Editing a nanobody against an OmpR/PhoB-type domain

The target is an OmpR/PhoB-type domain-containing protein from Alphaproteobacteria.

Target sequence: MLQRTAFFLLGVLLERPTRVYSREQLLDRVWGHDSYVEERTVDVHIRRLRKELNGNDSQNLIRTVRGGGYSLDENT

Starting nanobody, numbered sequentially along the chain: QVQLQESGGGLVQAGGSLRLSCAVSGITSSIGNAYWYRQAPGKQRELVAIILSRGKTLYADSAKGRFTISRDNTKNTVYLQMDNLKPEDTAVYYCNARISGRNYWGQGTQVTVSS

A model of the two together, with the target as the first chain:
């Protein structure tokens, strides 16, 4: 379940790769606005995604953006 | 211009196999990360499988052990081998590929698994 949720989160980011998503936006998309889930749960799943993607280049796939949001990092 | 075209979908009985192809054309650089998504009627589109530019693969729990993403860089083609198909795998399957900093989508191919 936790890996499924993290995988779904990655899928949301991939829909608009250049877009910055706030924690609230990601929480709403992944868990729904009726959920009990705190915004910091998003950070836990981002950390898990980074770990699961394993390897030097995988740390560049997801950016933490100033202001506390997330986006895909572009690999030039 | 970059175009992605899926093929290989169709009607198959439960327990059967299909191989989807995503042919990429109009590129001057290599394909980066590639993805397979699916969308069943009335449901959100979901990520099924990832192949990173360096070759590492990742799968949704629903696909793990049954689906295999791969690519052939000489043909600029990404594949999804789907084995032991179940009725719940019925969906339109879309490929997505990251090329030169942009993601591109195909038009989708229908997979229907009958019980």
């Amino acid at each position: 379940m936790l890996q499924r949720t993290a995988f779904f989160l990655l899928g949301v980011l991939l829909e608009r790769p250049t877009r910055v998503y706030s924690r609230e936006q990601l929480l709403d998309r992944v868990w729904g606005h009726d959920s009990y889930v705190e915004e910091r749960t998003v950070d836990v799943h981002i950390r898990r995604l980074r770990k699961e993607l394993n390897g030097n280049d995988s740390q560049n796939l997801i950016r933490t953006v100033r202001g506390g949001g997330y986006s895909l990092d572009e690999n030039t | 211009q970059v175009q992605l075209q899926e093929s290989g979908g169709g009607l198959v009985q439960a327990g059967g196999s299909l191989r989807l192809s995503c042919a990429v054309s109009g590129i001057t650089s290599s394909i980066g990360n590639a993805y397979w998504y699916r969308q069943a009627p009335g449901k959100q589109r979901e990520l099924v499988a990832i192949i990173l530019s360096r070759g590492k693969t990742l799968y949704a729990d629903s696909a793990k052990g049954r689906f295999t993403i791969s690519r052939d860089n000489t043909k600029n083609t990404v594949y999804l081998q789907m084995d032991n198909l179940k009725p719940e795998d019925t969906a339109v399957y879309y490929c997505n590929a990251r090329i030169s900093g942009r993601n591109y989508w195909g038009q989708g191919t229908q997979v229907t698994v009958s019980s």

Every structure and outcome here was computed, and none was measured.

The first trial changed Arg98 to Gly in the binder's CDR3. The starting design, which served as the baseline, had no reliable pose, so the arginine had no known partners. Against the target, the variant was predicted to perform worse. It too lacked a reliable pose, leaving no contacts to explain the loss, and the edit was dropped.

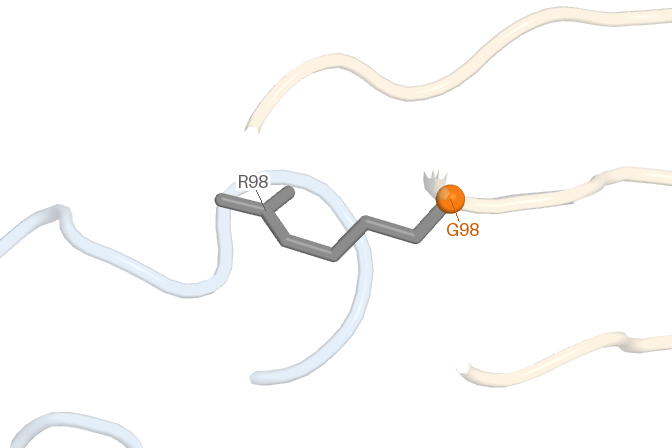
Arg98 to Gly, with the old binder overlaid and no target residue near enough to draw; close-ups show old side chains gray, new ones orange and target residues blue. The close-ups each come from a single predicted structure, whose polar contacts are dashed; the text goes by what most predictions agree on, which may be fewer bonds.

The second trial changed the binder's Ile50 to Leu and Leu58 to Gln in CDR2, and Asn96 to Leu and Asn103 to His in CDR3. None had known contacts. With these edits, binding was expected to strengthen, and the variant became the baseline.

A credible pose emerged. The binder's Gln58 lay against target Met1, Leu2 and Phe7, hydrogen bonding to the Leu2 backbone and to Glu52. The binder's Leu50 grazed target Phe7 and Leu10, and its Leu96 rested on target Leu14. Its His103 met target Pro17 and hydrogen bonded to Glu74. Nonpolar contact with the target's helix, flanked by hydrogen bonds, plausibly settled the pose, but no single edit could be credited.

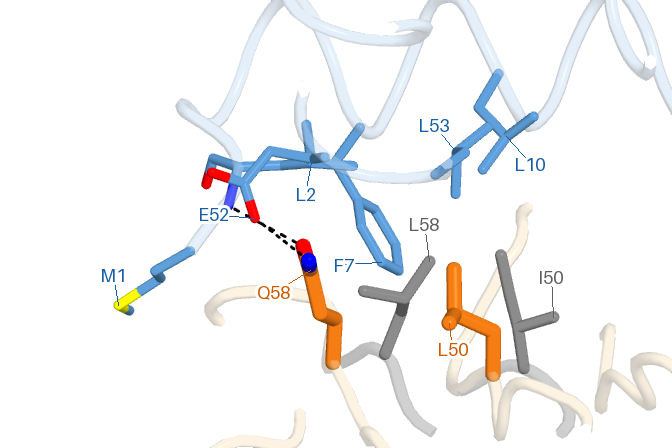
Leu58 to Gln and Ile50 to Leu, with target Met1, Leu2, Phe7, Leu10, Glu52 and Leu53.

The third trial changed Asn33 to Lys in the binder's CDR1, where the asparagine hydrogen bonded to target Ser58. The predicted outcome was a large loss, and the baseline stood. The variant had no dependable pose. A long, charged lysine probably could not fit where a compact amide had met the target's loop.

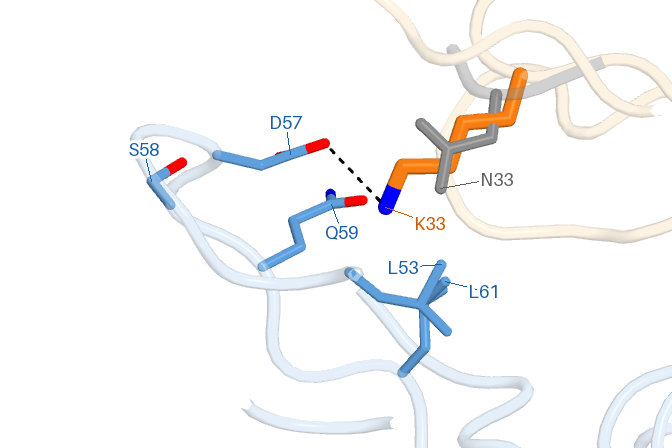
Asn33 to Lys, with target Leu53, Asp57, Ser58, Gln59 and Leu61.

The fourth trial changed the binder's Ser53 to Asn, at a CDR2 position that only brushed target Asp57. Predicted binding stayed about flat, and the edit was not kept. The asparagine made no lasting contact, suggesting that the serine's light touch had contributed little in this baseline.

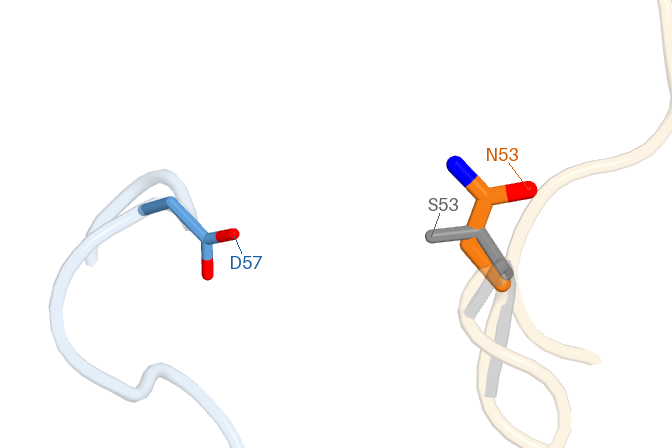
Ser53 to Asn, with target Asp57.

The fifth trial combined Ser53 to Asn, Arg54 to Tyr, Lys56 to Asn and Leu96 to Met on the binder. In order, the old residues brushed target Asp57, hydrogen bonded to the target's Asn54 backbone, formed a salt bridge with target Glu52, and rested on target Leu14. The variant was predicted to perform worse than the baseline and was set aside.

The binder's Met96 still reached target Leu14, but the three new CDR2 residues made no steady contact. The pose shifted, with framework residues gaining contacts to target Glu15 and Arg29 while CDR3 lost hydrogen bonds to target Asp73 and Asn75. Since Ser53 to Asn alone had been neutral, losing the two basic side chains was a plausible cause, though it was not isolated.

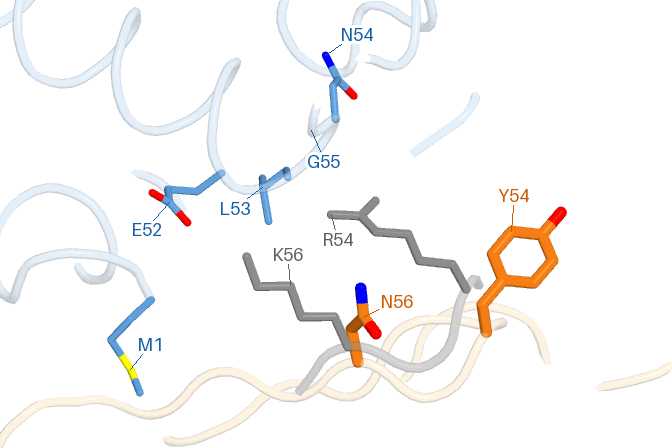
Arg54 to Tyr and Lys56 to Asn, with target Met1, Glu52, Leu53, Asn54 and Gly55.

The sixth trial changed Tyr35 to Asp in the binder's CDR1, where the ring lay against target Leu14. With this edit, binding was expected to weaken sharply, so the tyrosine stayed. No convincing pose remained. Aspartate likely both removed the nonpolar cover over the leucine and brought in a charge that is costly to shield from water.

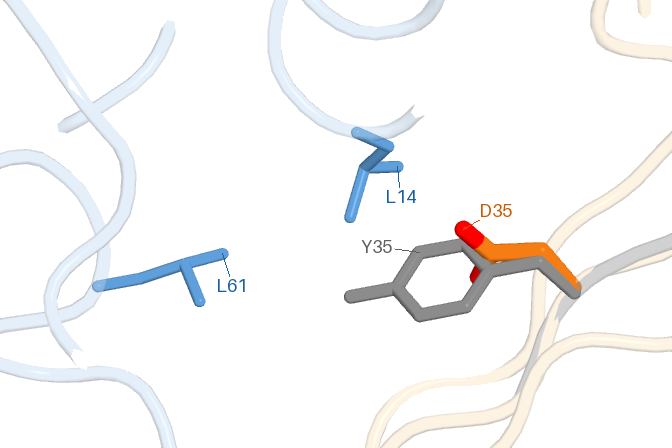
Tyr35 to Asp, overlaid on the earlier pose, with target Leu14 and Leu61.

The seventh trial changed the binder's Leu50 to Lys. The leucine made only glancing contact with target Phe7 and Leu10. The computed outcome was a large loss, and the edit was discarded. The model could no longer place the binder reliably. Even a lightly touching residue can occupy a nonpolar space, where lysine's charge would probably find no partner.

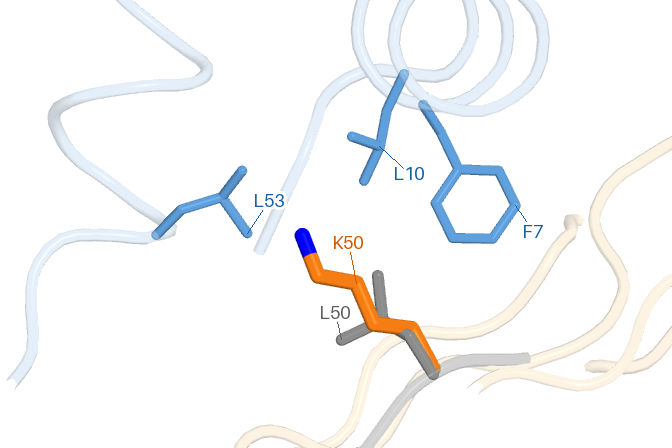
Leu50 to Lys, overlaid on the earlier pose, with target Phe7, Leu10 and Leu53.

The eighth trial changed the binder's Gly32 to Asn, Tyr35 to Ser, Arg54 to Phe and Tyr59 to Phe. Gly32 and Tyr59 had grazed target Asp57 and Phe7, respectively, while Tyr35 covered target Leu14 and Arg54 bonded to the target's Asn54 backbone. Predicted binding went down, and the baseline was unchanged. No reliable pose was found. Losing the ring at binder position 35 again was a reasonable suspect, but the other edits could have shared the blame.

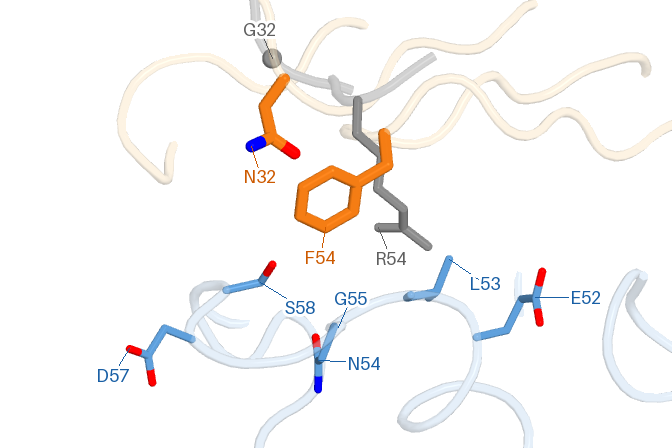
Arg54 to Phe and Gly32 to Asn, with target Glu52, Leu53, Asn54, Gly55, Asp57 and Ser58.

The ninth trial changed the binder's Leu50 to Glu, Leu52 to Thr, Tyr59 to Arg and Leu96 to Met. Leu50 and Tyr59 had lightly touched target Phe7, while Leu52 leaned on target Leu53 and Leu96 on target Leu14. The variant was predicted to perform far worse and was not retained. It had no settled pose. A charge at binder position 50 may again have been poorly tolerated, although this combination could not establish that.

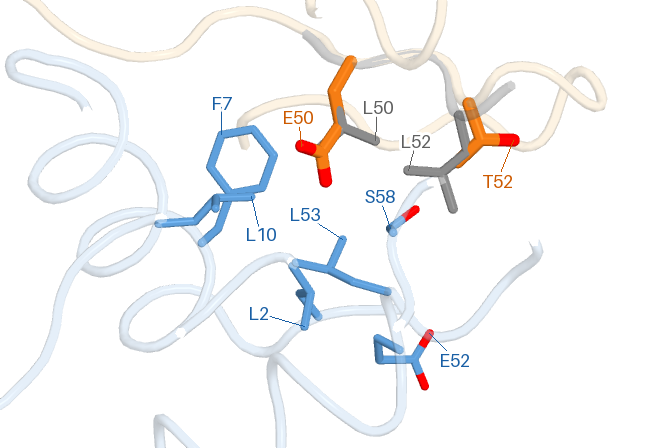
Leu52 to Thr and Leu50 to Glu, overlaid on the earlier pose, with target Phe7, Leu10, Glu52 and Leu53.

The tenth trial changed Gly101 to Leu in the binder's CDR3. The glycine shared a backbone hydrogen bond with target Asn75. With this edit, binding was expected to strengthen, and the variant became the baseline.

The new leucine only skimmed target Asp73. Elsewhere, the binder's His103 gave up its hydrogen bonds to target Glu74 and settled against target Leu14 and Leu72, while its Leu50 pressed more fully on target Phe7. The binder's Arg98 lost a bond to the target's Asp73 backbone. The benefit was probably indirect, with a less flexible CDR3 seating other residues on nonpolar surface.

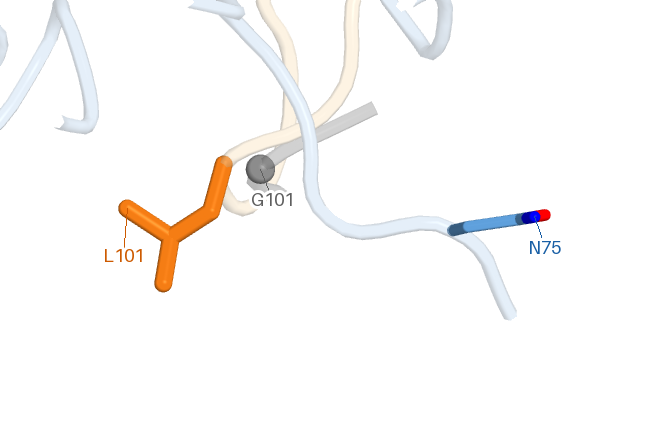
Gly101 to Leu, with target Asn75.

The eleventh trial changed the binder's Leu52 to Ser, at the CDR2 position resting on target Leu53. The predicted outcome was a large loss, so the baseline held. Serine made no persistent contact. The binder's Arg54 lost a hydrogen bond to the target's Glu52 backbone, and its His103 switched bonds from target Asp73 to Glu74. Such a short side chain may have given up the leucine's packing without supplying anything in return.

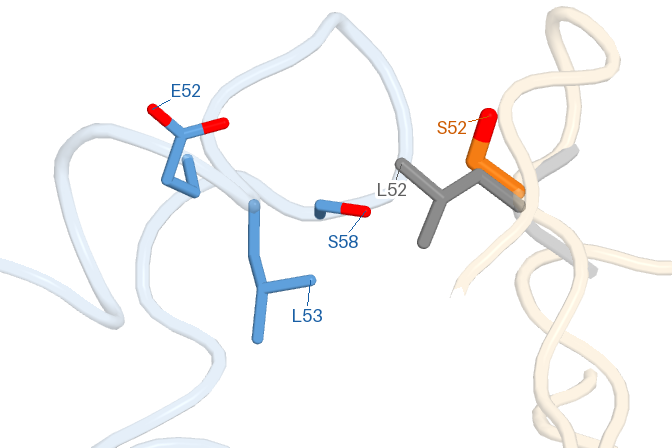
Leu52 to Ser, with target Glu52, Leu53 and Ser58.

The twelfth trial changed the binder's Leu50 to Ser, Leu52 to Phe, Ser53 to Gly and Arg102 to Leu. The two leucines had lain against target Phe7 and Leu53, respectively, Ser53 had no steady partner, and Arg102 brushed target Asp73 and Thr76. Predicted binding fell steeply, and none of the edits was kept.

The binder's Phe52 packed against target Leu10, Leu53 and Asn56, and its Leu102 against target Asp73, while its Ser50 and Gly53 made only faint contact. Weaker packing on target Phe7 may have outweighed the added contacts, but the edits could not be separated.

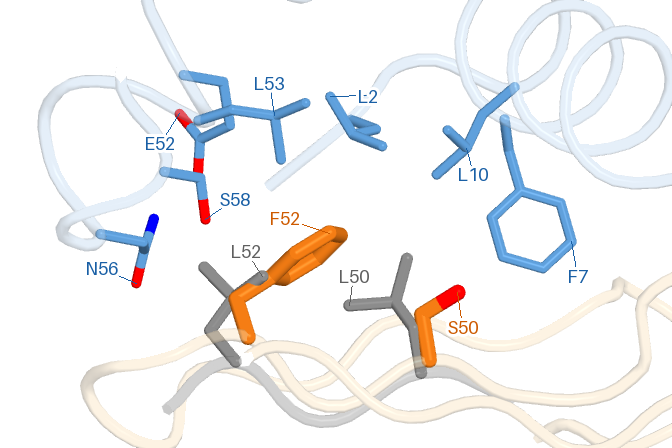
Leu52 to Phe and Leu50 to Ser, with target Phe7, Leu10, Leu53 and Asn56.

The thirteenth trial changed the binder's Thr28 to Ser, at a CDR1 position with no regular target contact. The variant was predicted to perform on par with the baseline, which was retained. Serine was equally uninvolved, so removing a methyl group there presumably mattered little.

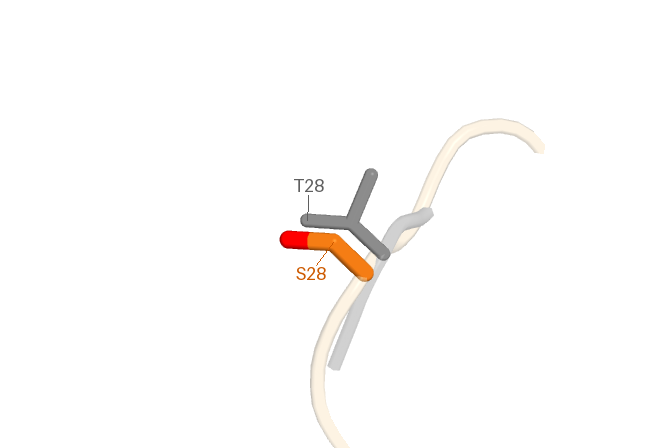
Thr28 to Ser, with no target residue near enough to draw.

The fourteenth trial changed Gly32 to Ser in the binder's CDR1. In this baseline the glycine had no steady partner. Binding was expected to remain about the same, and the edit was not adopted. Serine found no partner either. The bond from binder Arg54 to the target's Glu52 backbone disappeared, suggesting that it was dispensable.

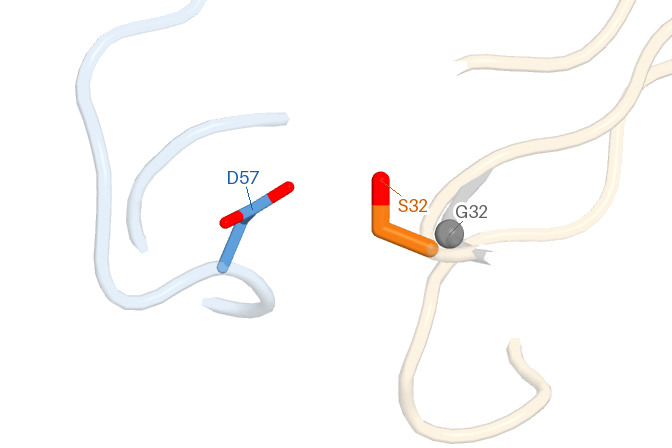
Gly32 to Ser, with target Asp57.

The fifteenth trial changed the binder's Asn33 to Ser. The asparagine by then only grazed target Leu61. The computed outcome was a loss, and the asparagine stayed. The new serine brushed target Asp57, and the binder's Ser53 gained hydrogen bonds to that residue, while its Arg54 again lost the backbone bond. These contacts did not clearly explain the loss, but the results with lysine and serine together suggested that asparagine's size and amide suited the site.

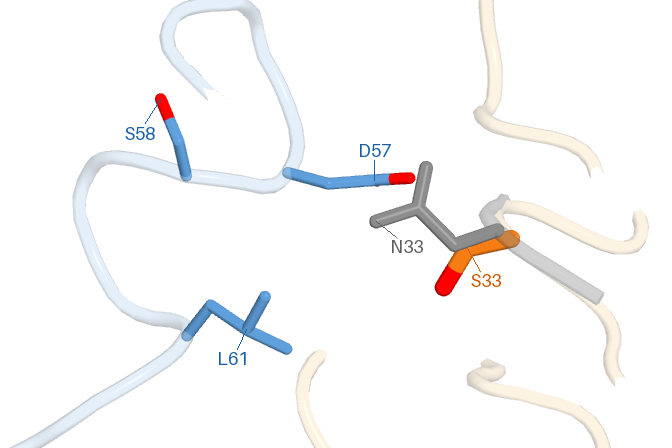
Asn33 to Ser, with target Asp57, Ser58 and Leu61.

The sixteenth trial changed the binder's Leu52 to Glu, replacing the side chain that leaned on target Leu53. Predicted binding went up, and the variant became the baseline.

The glutamate sat near target Asp57, a pairing of like charges that could not itself explain the gain. Around it, however, the binder's Ser53 gained a hydrogen bond to target Asp57, its Lys56 one to the target's Glu52 backbone, and its Arg98 one to the target's Gln59 backbone, while Arg54 lost its bond. Unlike serine at this position, glutamate may have favored a loop arrangement whose new bonds repaid the lost packing.

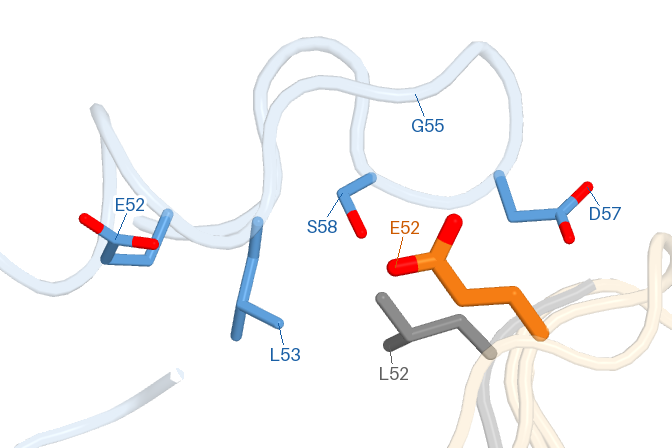
Leu52 to Glu, with target Glu52, Leu53, Gly55, Asp57 and Ser58.

That variant was the best overall, with a confidently modelled interface and far better predicted binding than the start. It carried Ile50 to Leu, Leu52 to Glu, Leu58 to Gln, Asn96 to Leu, Gly101 to Leu and Asn103 to His.

Final sequence: QVQLQESGGGLVQAGGSLRLSCAVSGITSSIGNAYWYRQAPGKQRELVALIESRGKTQYADSAKGRFTISRDNTKNTVYLQMDNLKPEDTAVYYCLARISLRHYWGQGTQVTVSS

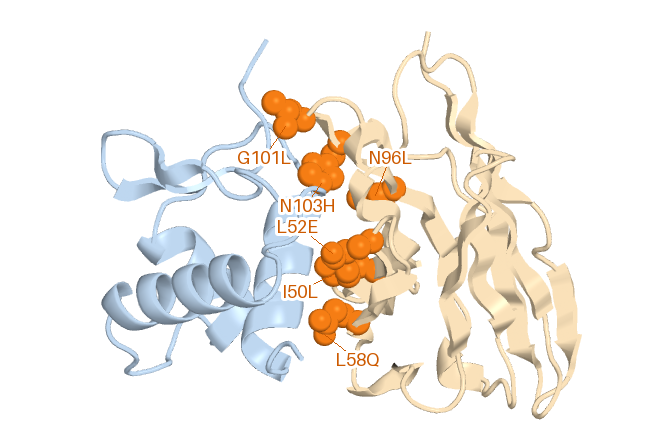
The final complex, with the target pale blue, the binder pale orange and side chains that differ from the start as orange spheres.

The predictions favored nonpolar and aromatic cover over the target's helical Phe7, Leu10, Gly11 and Leu14. The binder's Tyr35, Leu96 and His103 supplied it, along with framework Tyr37 and Leu47, while its Leu50 ended against target Leu53. Polar partners surrounded this core. The binder's Asn33, Ser53 and Arg98 hydrogen bonded to the target's loop from Asp57 to Asn60, Lys56 to the target's Glu52 backbone, Gln58 to the target's Leu2 backbone and His103 to target Asp73. Framework Asp61 formed a salt bridge with target Arg4. Several of these residues were never edited alone, so their importance rested on modelled contacts.

On the binder, the predictions favored keeping an aromatic ring at 35, leucine at 50, asparagine at 33 and arginine at 98, with glutamate at 52 and leucine at 101 apparently helping through their neighbors. Serine made little difference at 28 or 32. The changes to avoid were charged or small polar side chains at 35 and 50, lysine or serine at 33, and serine at 52.